The starting design is a 92-residue helical minibinder that lays its first helix across a bacterial DUF6876 domain-containing protein, with its fourth helix and the following loop resting alongside. Every structure and binding outcome described here is a computed prediction, not a measurement.

Target sequence: MIRQSDLNQFTGSESFFQHPLNRKVVYTEGVQYLAQEAGAYWLIDAIASWLGSDKHRTAAAKDPRIDYLHFWTLKRQTGGGARLVAKADSPDEAFIVQDIEFTDFPLDTVDIWVGFDGSRWTLYLPSEH

Starting binder: STPEERARRKKERNLKYARQMARILARLFGLEFNETIERILEEAAERHKGNLFRILLAAFKYIWRERYGEDIDEEEARAIVRFTTSGRDAFQ

Co-folded model of the target and the binder:
Amino acid sequence: MIRQSDLNQFTGSESFFQHPLNRKVVYTEGVQYLAQEAGAYWLIDAIASWLGSDKHRTAAAKDPRIDYLHFWTLKRQTGGGARLVAKADSPDEAFIVQDIEFTDFPLDTVDIWVGFDGSRWTLYLPSEH
Amino acid sequence: STPEERARRKKERNLKYARQMARILARLFGLEFNETIERILEEAAERHKGNLFRILLAAFKYIWRERYGEDIDEEEARAIVRFTTSGRDAFQ
């Protein structure tokens, strides 16, 4: 069973993985590990589905930080679901909220950061920053 | 609980999960989740007795056809759905 300490071992990434359904999205070795070991490729898909969407673009138009670096948190909820939120920074209101009705995600919470290099969004773990 | 109750709960759970996955897939293709996708999910859940992989496959094929105007190759569709649901109870 994956633990938070397993994620913290990733401090950078030598290679990147292309998202199969969003050509502008790549993810690090740490995010690949998370997706594989937590059975959570759906989480990578969820984040990728919002990047470049109207909601993302509208938020970025109001707050340019979002097209530079923004922060995703998945948090388990009582009743077997979870809430996925995206924020420009920790004190800000979420600019995307997605309720996940049901998941067997094995951690209470996980953070994924998204950086933009001018052409691609990279999903990575905070420990890889 | 009875075997019938367990089967019904599994179908309900897998339909809920398939619905949330279908919303993600539709968004990836620039489409909105709508009542047609919902109906496809519900009909596939009945037809395939709650098999998650089969429910998602039905929805994905519809999403693909809506996006591209043609049917996706069956083996390619299965590969995408299998990859998307990797590590789940998606296989039966």

The binder's first helix runs from the target's Glu101 and Phe102 loop, over a helical surface spanning Trp42 to Trp50, to a second loop at His19 and Leu21. Its fourth helix and tail cover the target's Pro20, Leu21, Tyr41 and Trp42. Each variant is compared with the running best, initially this design.

Q: Binder Gly87, in the tail loop, only grazes target Gly39. What does Gly87→Ser do?

A: Predicted binding is unchanged. Serine finds no lasting partner on the target, and glycine stays.

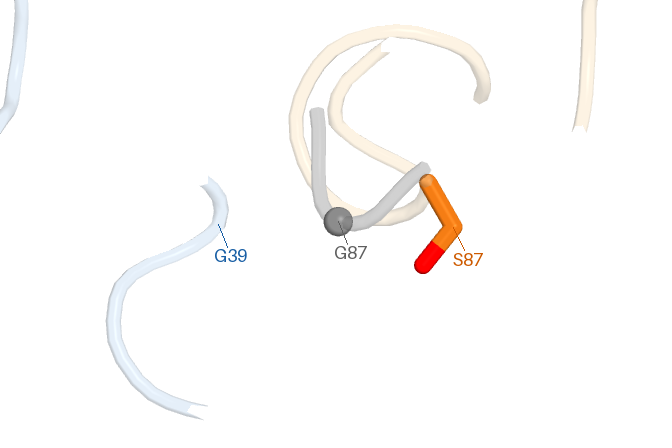
Gly87→Ser near target Gly39, with the old residue gray, the new one orange and the target's residues blue. Dashes in these pictures mark polar contacts in a single prediction; the discussion ignores those that don't recur across predictions.

Q: On the binder's first helix, Gln20 hydrogen-bonds to the backbone of target Glu101 and Phe102. How does Gln20→Arg fare?

A: Predicted affinity is lower. Arginine reaches target Trp42 and Ile100 but keeps only the Phe102 hydrogen bond. Its long, positively charged side chain may fit poorly against these nonpolar neighbors.

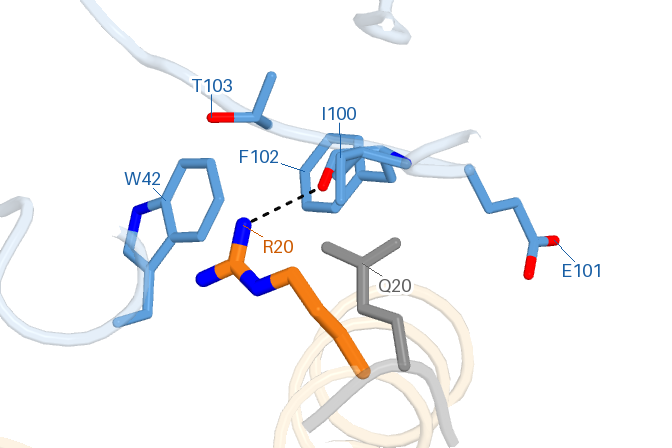
Gln20→Arg with target Trp42, Ile100, Glu101 and Phe102.

Q: Next door, binder Arg19 has no consistent contact with the target. What about Arg19→Ala?

A: The replacement is predicted to be tolerated, without gain. Alanine makes no contact either, so there was probably little to lose.

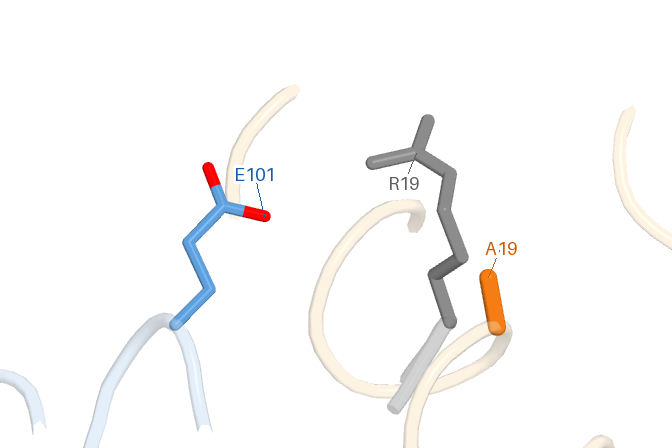
Arg19→Ala near target Glu101.

Q: Binder Ile24, also on the first helix, sits against the target's helical Asp45 and Ala46. What happens with Ile24→Met?

A: Predicted binding is sharply reduced. Methionine retains Ala46 but loses Asp45, suggesting that a flexible chain covers this spot less well than compact, branched isoleucine.

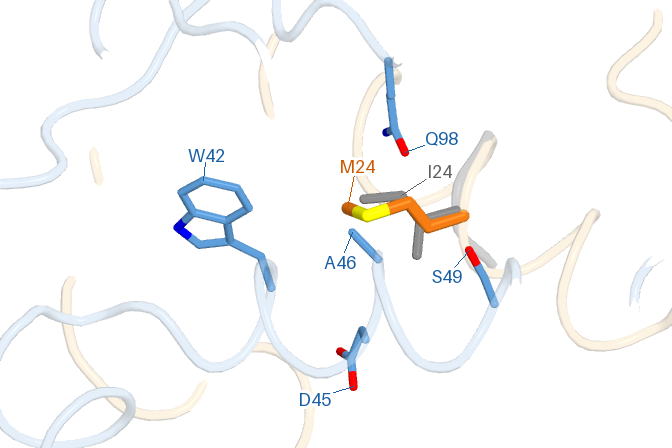
Ile24→Met facing target Asp45 and Ala46.

Q: And Ile24→Phe, which puts a ring over the same two target residues?

A: Predicted affinity is lower. The ring touches target Ala46 and Gln98 but not Asp45, and binder Gln20 loses its hydrogen bond to target Phe102. The extra bulk may shift the helix, and isoleucine stays.

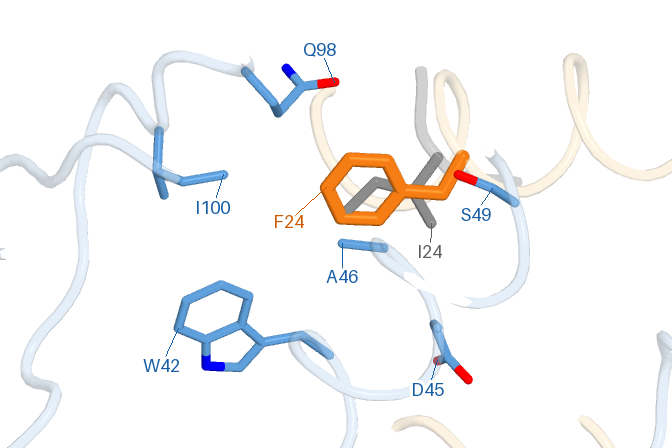
Ile24→Phe with target Asp45, Ala46 and Gln98.

Q: Earlier in that helix, binder Lys16 forms a salt bridge with target Glu101. What follows from Lys16→Met?

A: Predicted binding holds steady. Methionine lies against target Glu101 and Phe102, so either the salt bridge contributes little or the new packing offsets its loss.

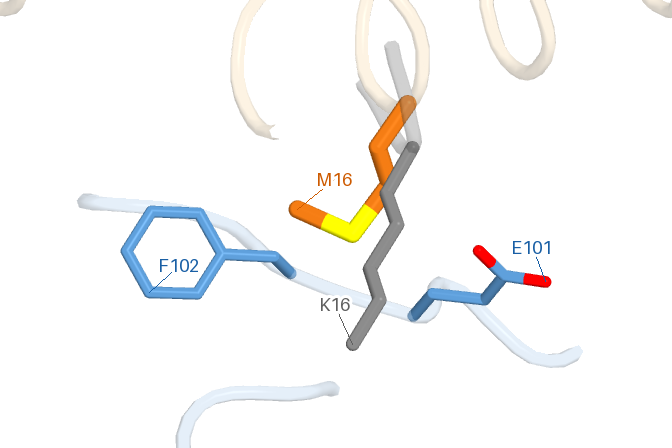
Lys16→Met beside target Glu101 and Phe102.

Q: Binder Tyr17 brushes target Trp42 and Phe102 from the first helix. Does Tyr17→Lys make a difference?

A: Predicted affinity is about the same. Lysine settles against Phe102, binder Gln20 loses both backbone hydrogen bonds, and binder Met21 leaves Trp42. A new salt bridge from binder Arg19 to target Glu101 may help compensate. The starting design remains the running best.

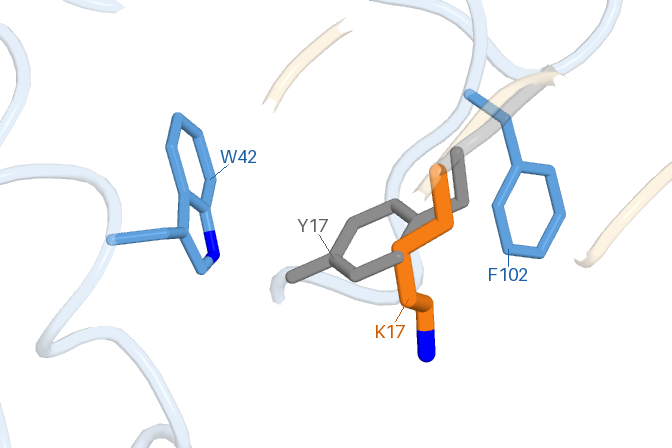
Tyr17→Lys with target Trp42 and Phe102.

Q: Gln20→Asp puts a shorter, acidic residue where the binder's glutamine bonds to the backbone of target Glu101 and Phe102. What is the result?

A: Predicted binding is greatly improved, and this variant becomes the running best. Aspartate keeps both hydrogen bonds and nestles against target Ile100 and Glu101, while binder Arg19 gains a salt bridge to Glu101. A carboxylate is a good partner for backbone NH groups, and the snug fit plausibly outweighs repulsion from the nearby glutamate.

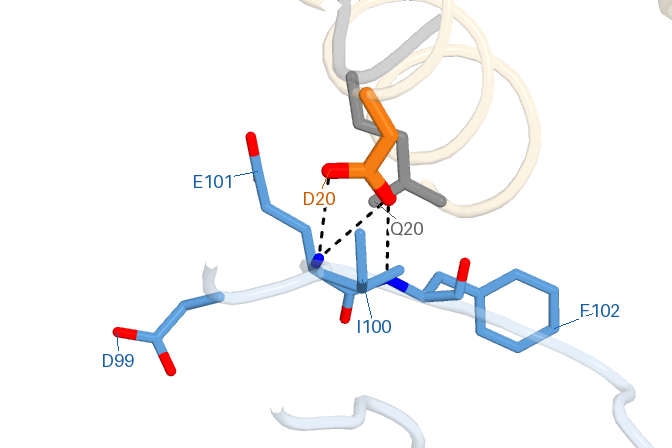
Gln20→Asp against target Ile100, Glu101 and Phe102.

Q: Late in the first helix, binder Leu28 contacts target His19, Leu21, Ala48 and Ser49. With Asp20 now in place, how does Leu28→Phe do?

A: It leaves predicted binding unchanged. The ring adds target Asn22 and Asp45 to those contacts, but binder Phe29 loses touch with Leu21, possibly an even trade.

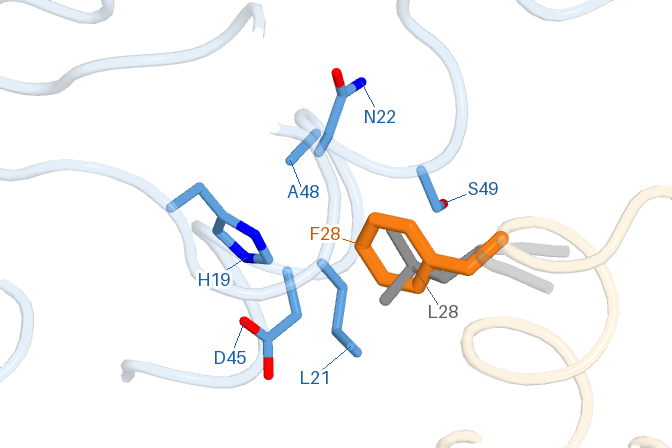
Leu28→Phe among target His19, Leu21, Asn22, Asp45, Ala48 and Ser49.

Q: Toward the helix's other end, binder Arg13 leans on target Phe102. What does Arg13→Ile bring?

A: Predicted affinity barely moves. Isoleucine meets the same ring, which suggests that this contact needs no positive charge.

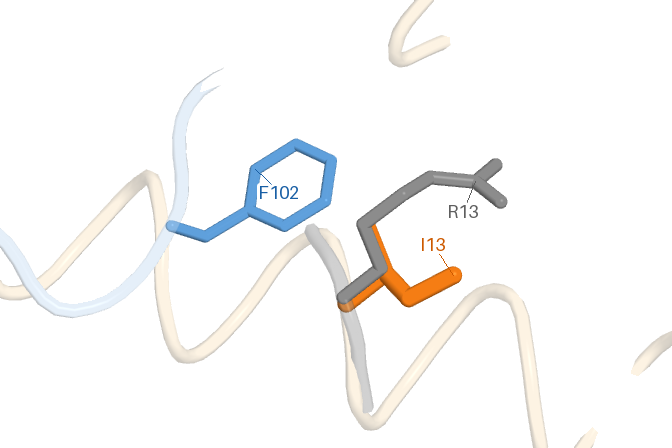
Arg13→Ile next to target Phe102.

Q: Binder Arg27, on the first helix, lies along target Ser49 and Trp50 and hydrogen-bonds to the serine. What about Arg27→Thr?

A: This replacement is predicted to be damaging. Threonine still touches both residues, but the hydrogen bond goes, and binder Leu28 loses target His19 and Ala48. A short, branched side chain may seat this stretch of helix less well.

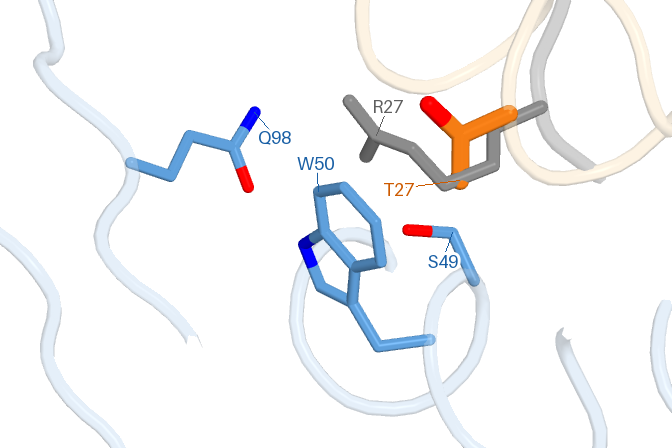
Arg27→Thr with target Ser49, Trp50 and Gln98.

Q: Binder Phe29, late in the first helix, rests on Leu21 in a target loop. How does Phe29→Leu turn out?

A: Predicted binding is improved, so Leu29 joins Asp20 in the running best. The leucine itself hardly reaches Leu21, but binder Phe60 now does. Binder Leu28 also gains target Asp45, and binder Phe83 gains target His19. Removing the ring probably lets the surrounding side chains settle closer to the target.

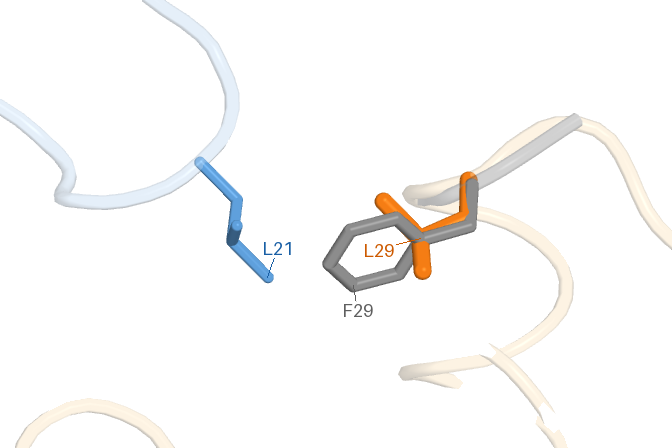
Phe29→Leu near target Leu21.

Q: Binder Phe60 reaches target Leu21 from the third helix. What does Phe60→Tyr change?

A: Predicted affinity stays level. Tyrosine keeps the contact, and binder Ile80 picks up target Pro20, but the added hydroxyl seems to offer nothing useful. Phenylalanine is retained.

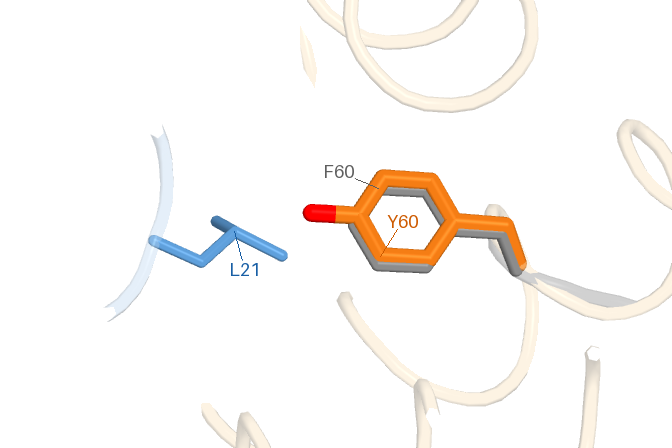
Phe60→Tyr beside target Leu21.

Q: Binder Asp20 touches target Ile100 and bonds to the backbone of Glu101 and Phe102. What happens when Asp20→Arg reverses its charge?

A: Predicted affinity is much lower. Arginine again meets target Trp42 and Ile100 and bonds only to Phe102. The salt bridge from binder Arg19 to target Glu101 disappears, as do the links from binder Tyr17 to target Thr103 and from binder Arg27 to target Gln98. The long cation appears to unsettle the whole neighborhood.

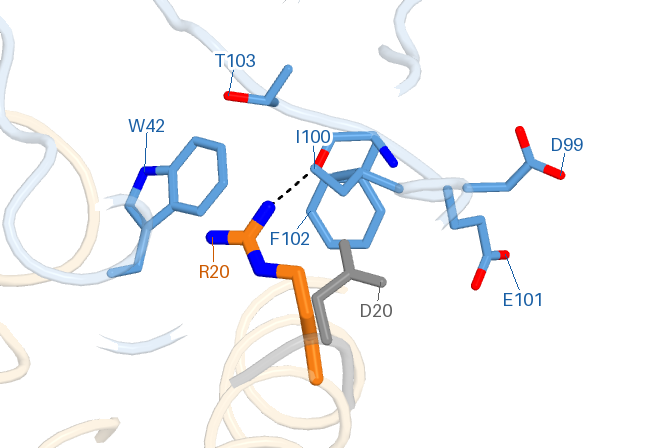
Asp20→Arg with target Trp42, Ile100, Glu101, Phe102 and Thr103.

Q: In the running best, binder Arg27 hydrogen-bonds to target Ser49 and Gln98 and lies against Trp50. How does Arg27→Lys compare?

A: Lysine is predicted to be tolerated, though it is not carried forward. It touches Ser49 and Trp50 without either hydrogen bond. Set beside threonine, this suggests that length or positive charge matters more here than those bonds.

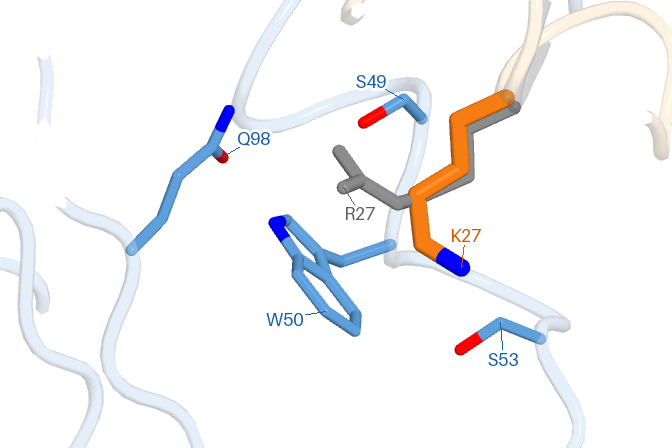
Arg27→Lys alongside target Ser49, Trp50 and Gln98.

Q: Binder Leu28 now contacts target His19, Leu21, Asp45, Ala48 and Ser49. What comes of Leu28→Ser?

A: Predicted binding is unchanged, even though serine only skims Leu21, Asp45 and Ser49. In the tail, binder Arg88 gains a backbone hydrogen bond with target Gln36 and a salt bridge with Glu37. These may compensate, or leucine may matter less than its contacts imply.

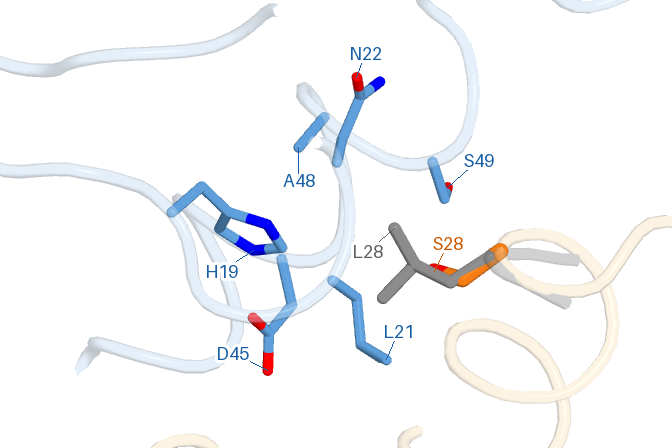
Leu28→Ser among target His19, Leu21, Asp45, Ala48 and Ser49.

Q: Binder Lys16 currently rests against target Glu101 and Phe102. What is the effect of Lys16→Gln?

A: There is no real shift in predicted affinity. Glutamine keeps only Phe102, and as with methionine, the charge seems dispensable.

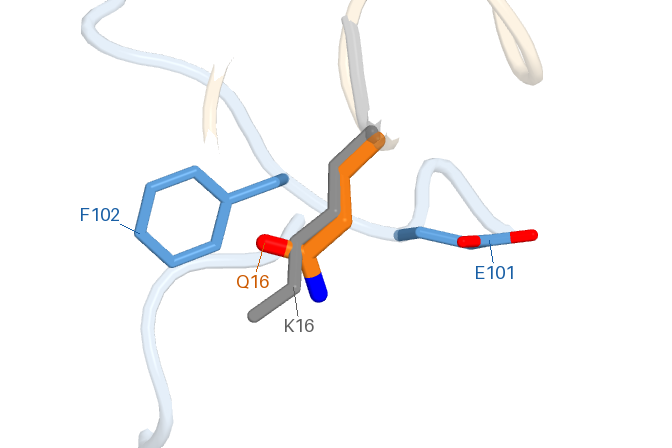
Lys16→Gln by target Glu101 and Phe102.

Q: In the tail loop, binder Ser86 sits against target Tyr41. How does Ser86→Phe fare?

A: Predicted binding is reduced. Phenylalanine finds no stable contact, and binder Tyr17, Phe60 and Phe83 lose target Thr103, Leu21 and His19, respectively. The ring may be too large for the space serine occupies, nudging the binder out of position.

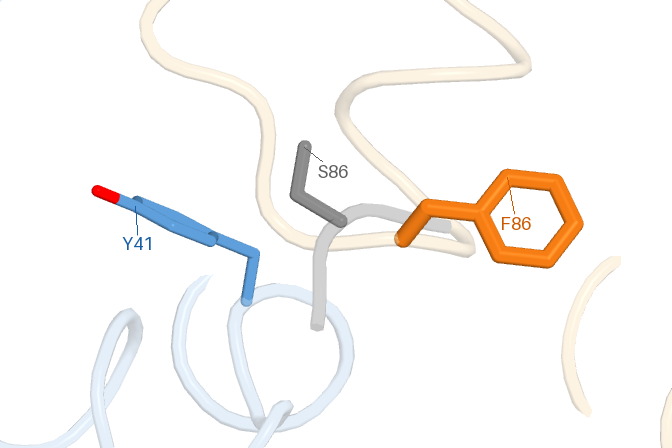
Ser86→Phe near target Tyr41.

Q: Asp20→Leu puts a hydrocarbon side chain where the binder's aspartate bonds to the backbone of target Glu101 and Phe102. What happens?

A: Predicted binding is about the same, and Asp20 stays. Leucine gives up the hydrogen bonds and lies against target Trp42 and Ile100, while binder Tyr17 gains contacts with target Trp42 and Asp104 and a hydrogen bond to Thr103. Nonpolar packing apparently offers a second way to hold this site.

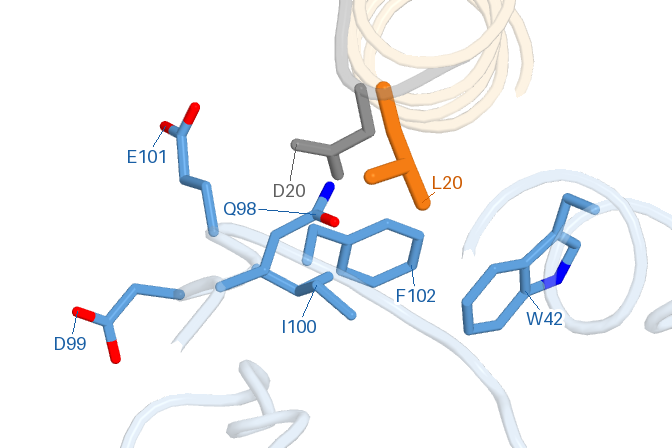
Asp20→Leu with target Trp42, Ile100, Glu101 and Phe102.

The best design overall carries Gln20→Asp/Phe29→Leu. Its predicted binding is greatly improved over the start, and its interface is modelled with confidence.

Final binder: STPEERARRKKERNLKYARDMARILARLLGLEFNETIERILEEAAERHKGNLFRILLAAFKYIWRERYGEDIDEEEARAIVRFTTSGRDAFQ

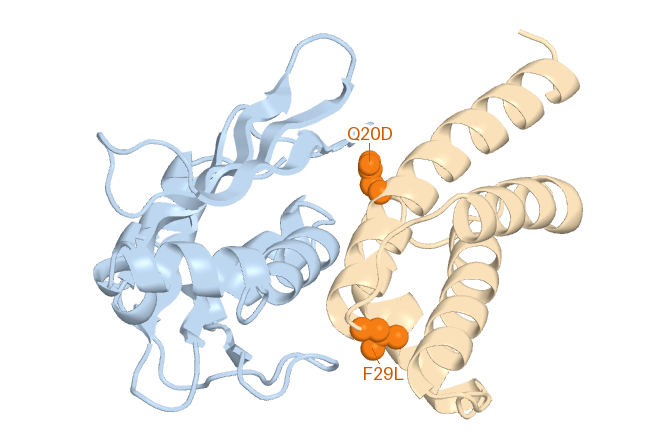
The final complex, with the target pale blue, the binder pale orange and the side chains that differ from the start as orange spheres.

What does this target want from a binder? The predictions favor a helix anchored at binder positions 20, 24 and 27. Position 20 does best with aspartate, bonding to the backbone of target Glu101 and Phe102, or with leucine against Trp42 and Ile100. Position 24 prefers compact isoleucine over target Asp45 and Ala46, and position 27 a long, basic side chain along target Ser49 and Trp50.

Near target Leu21, leucine is favored over phenylalanine at binder position 29, with an aromatic ring at position 60 making the contact. Binder Met21, Ile80, Phe83 and Thr84 also line the modelled interface, though no variant tests them. Positions 13, 16, 17, 19, 28 and 87 tolerate the replacements tried. The choices predicted to be damaging, and so the ones to avoid, are arginine at 20, methionine or phenylalanine at 24, threonine at 27 and phenylalanine in place of the small serine at 86.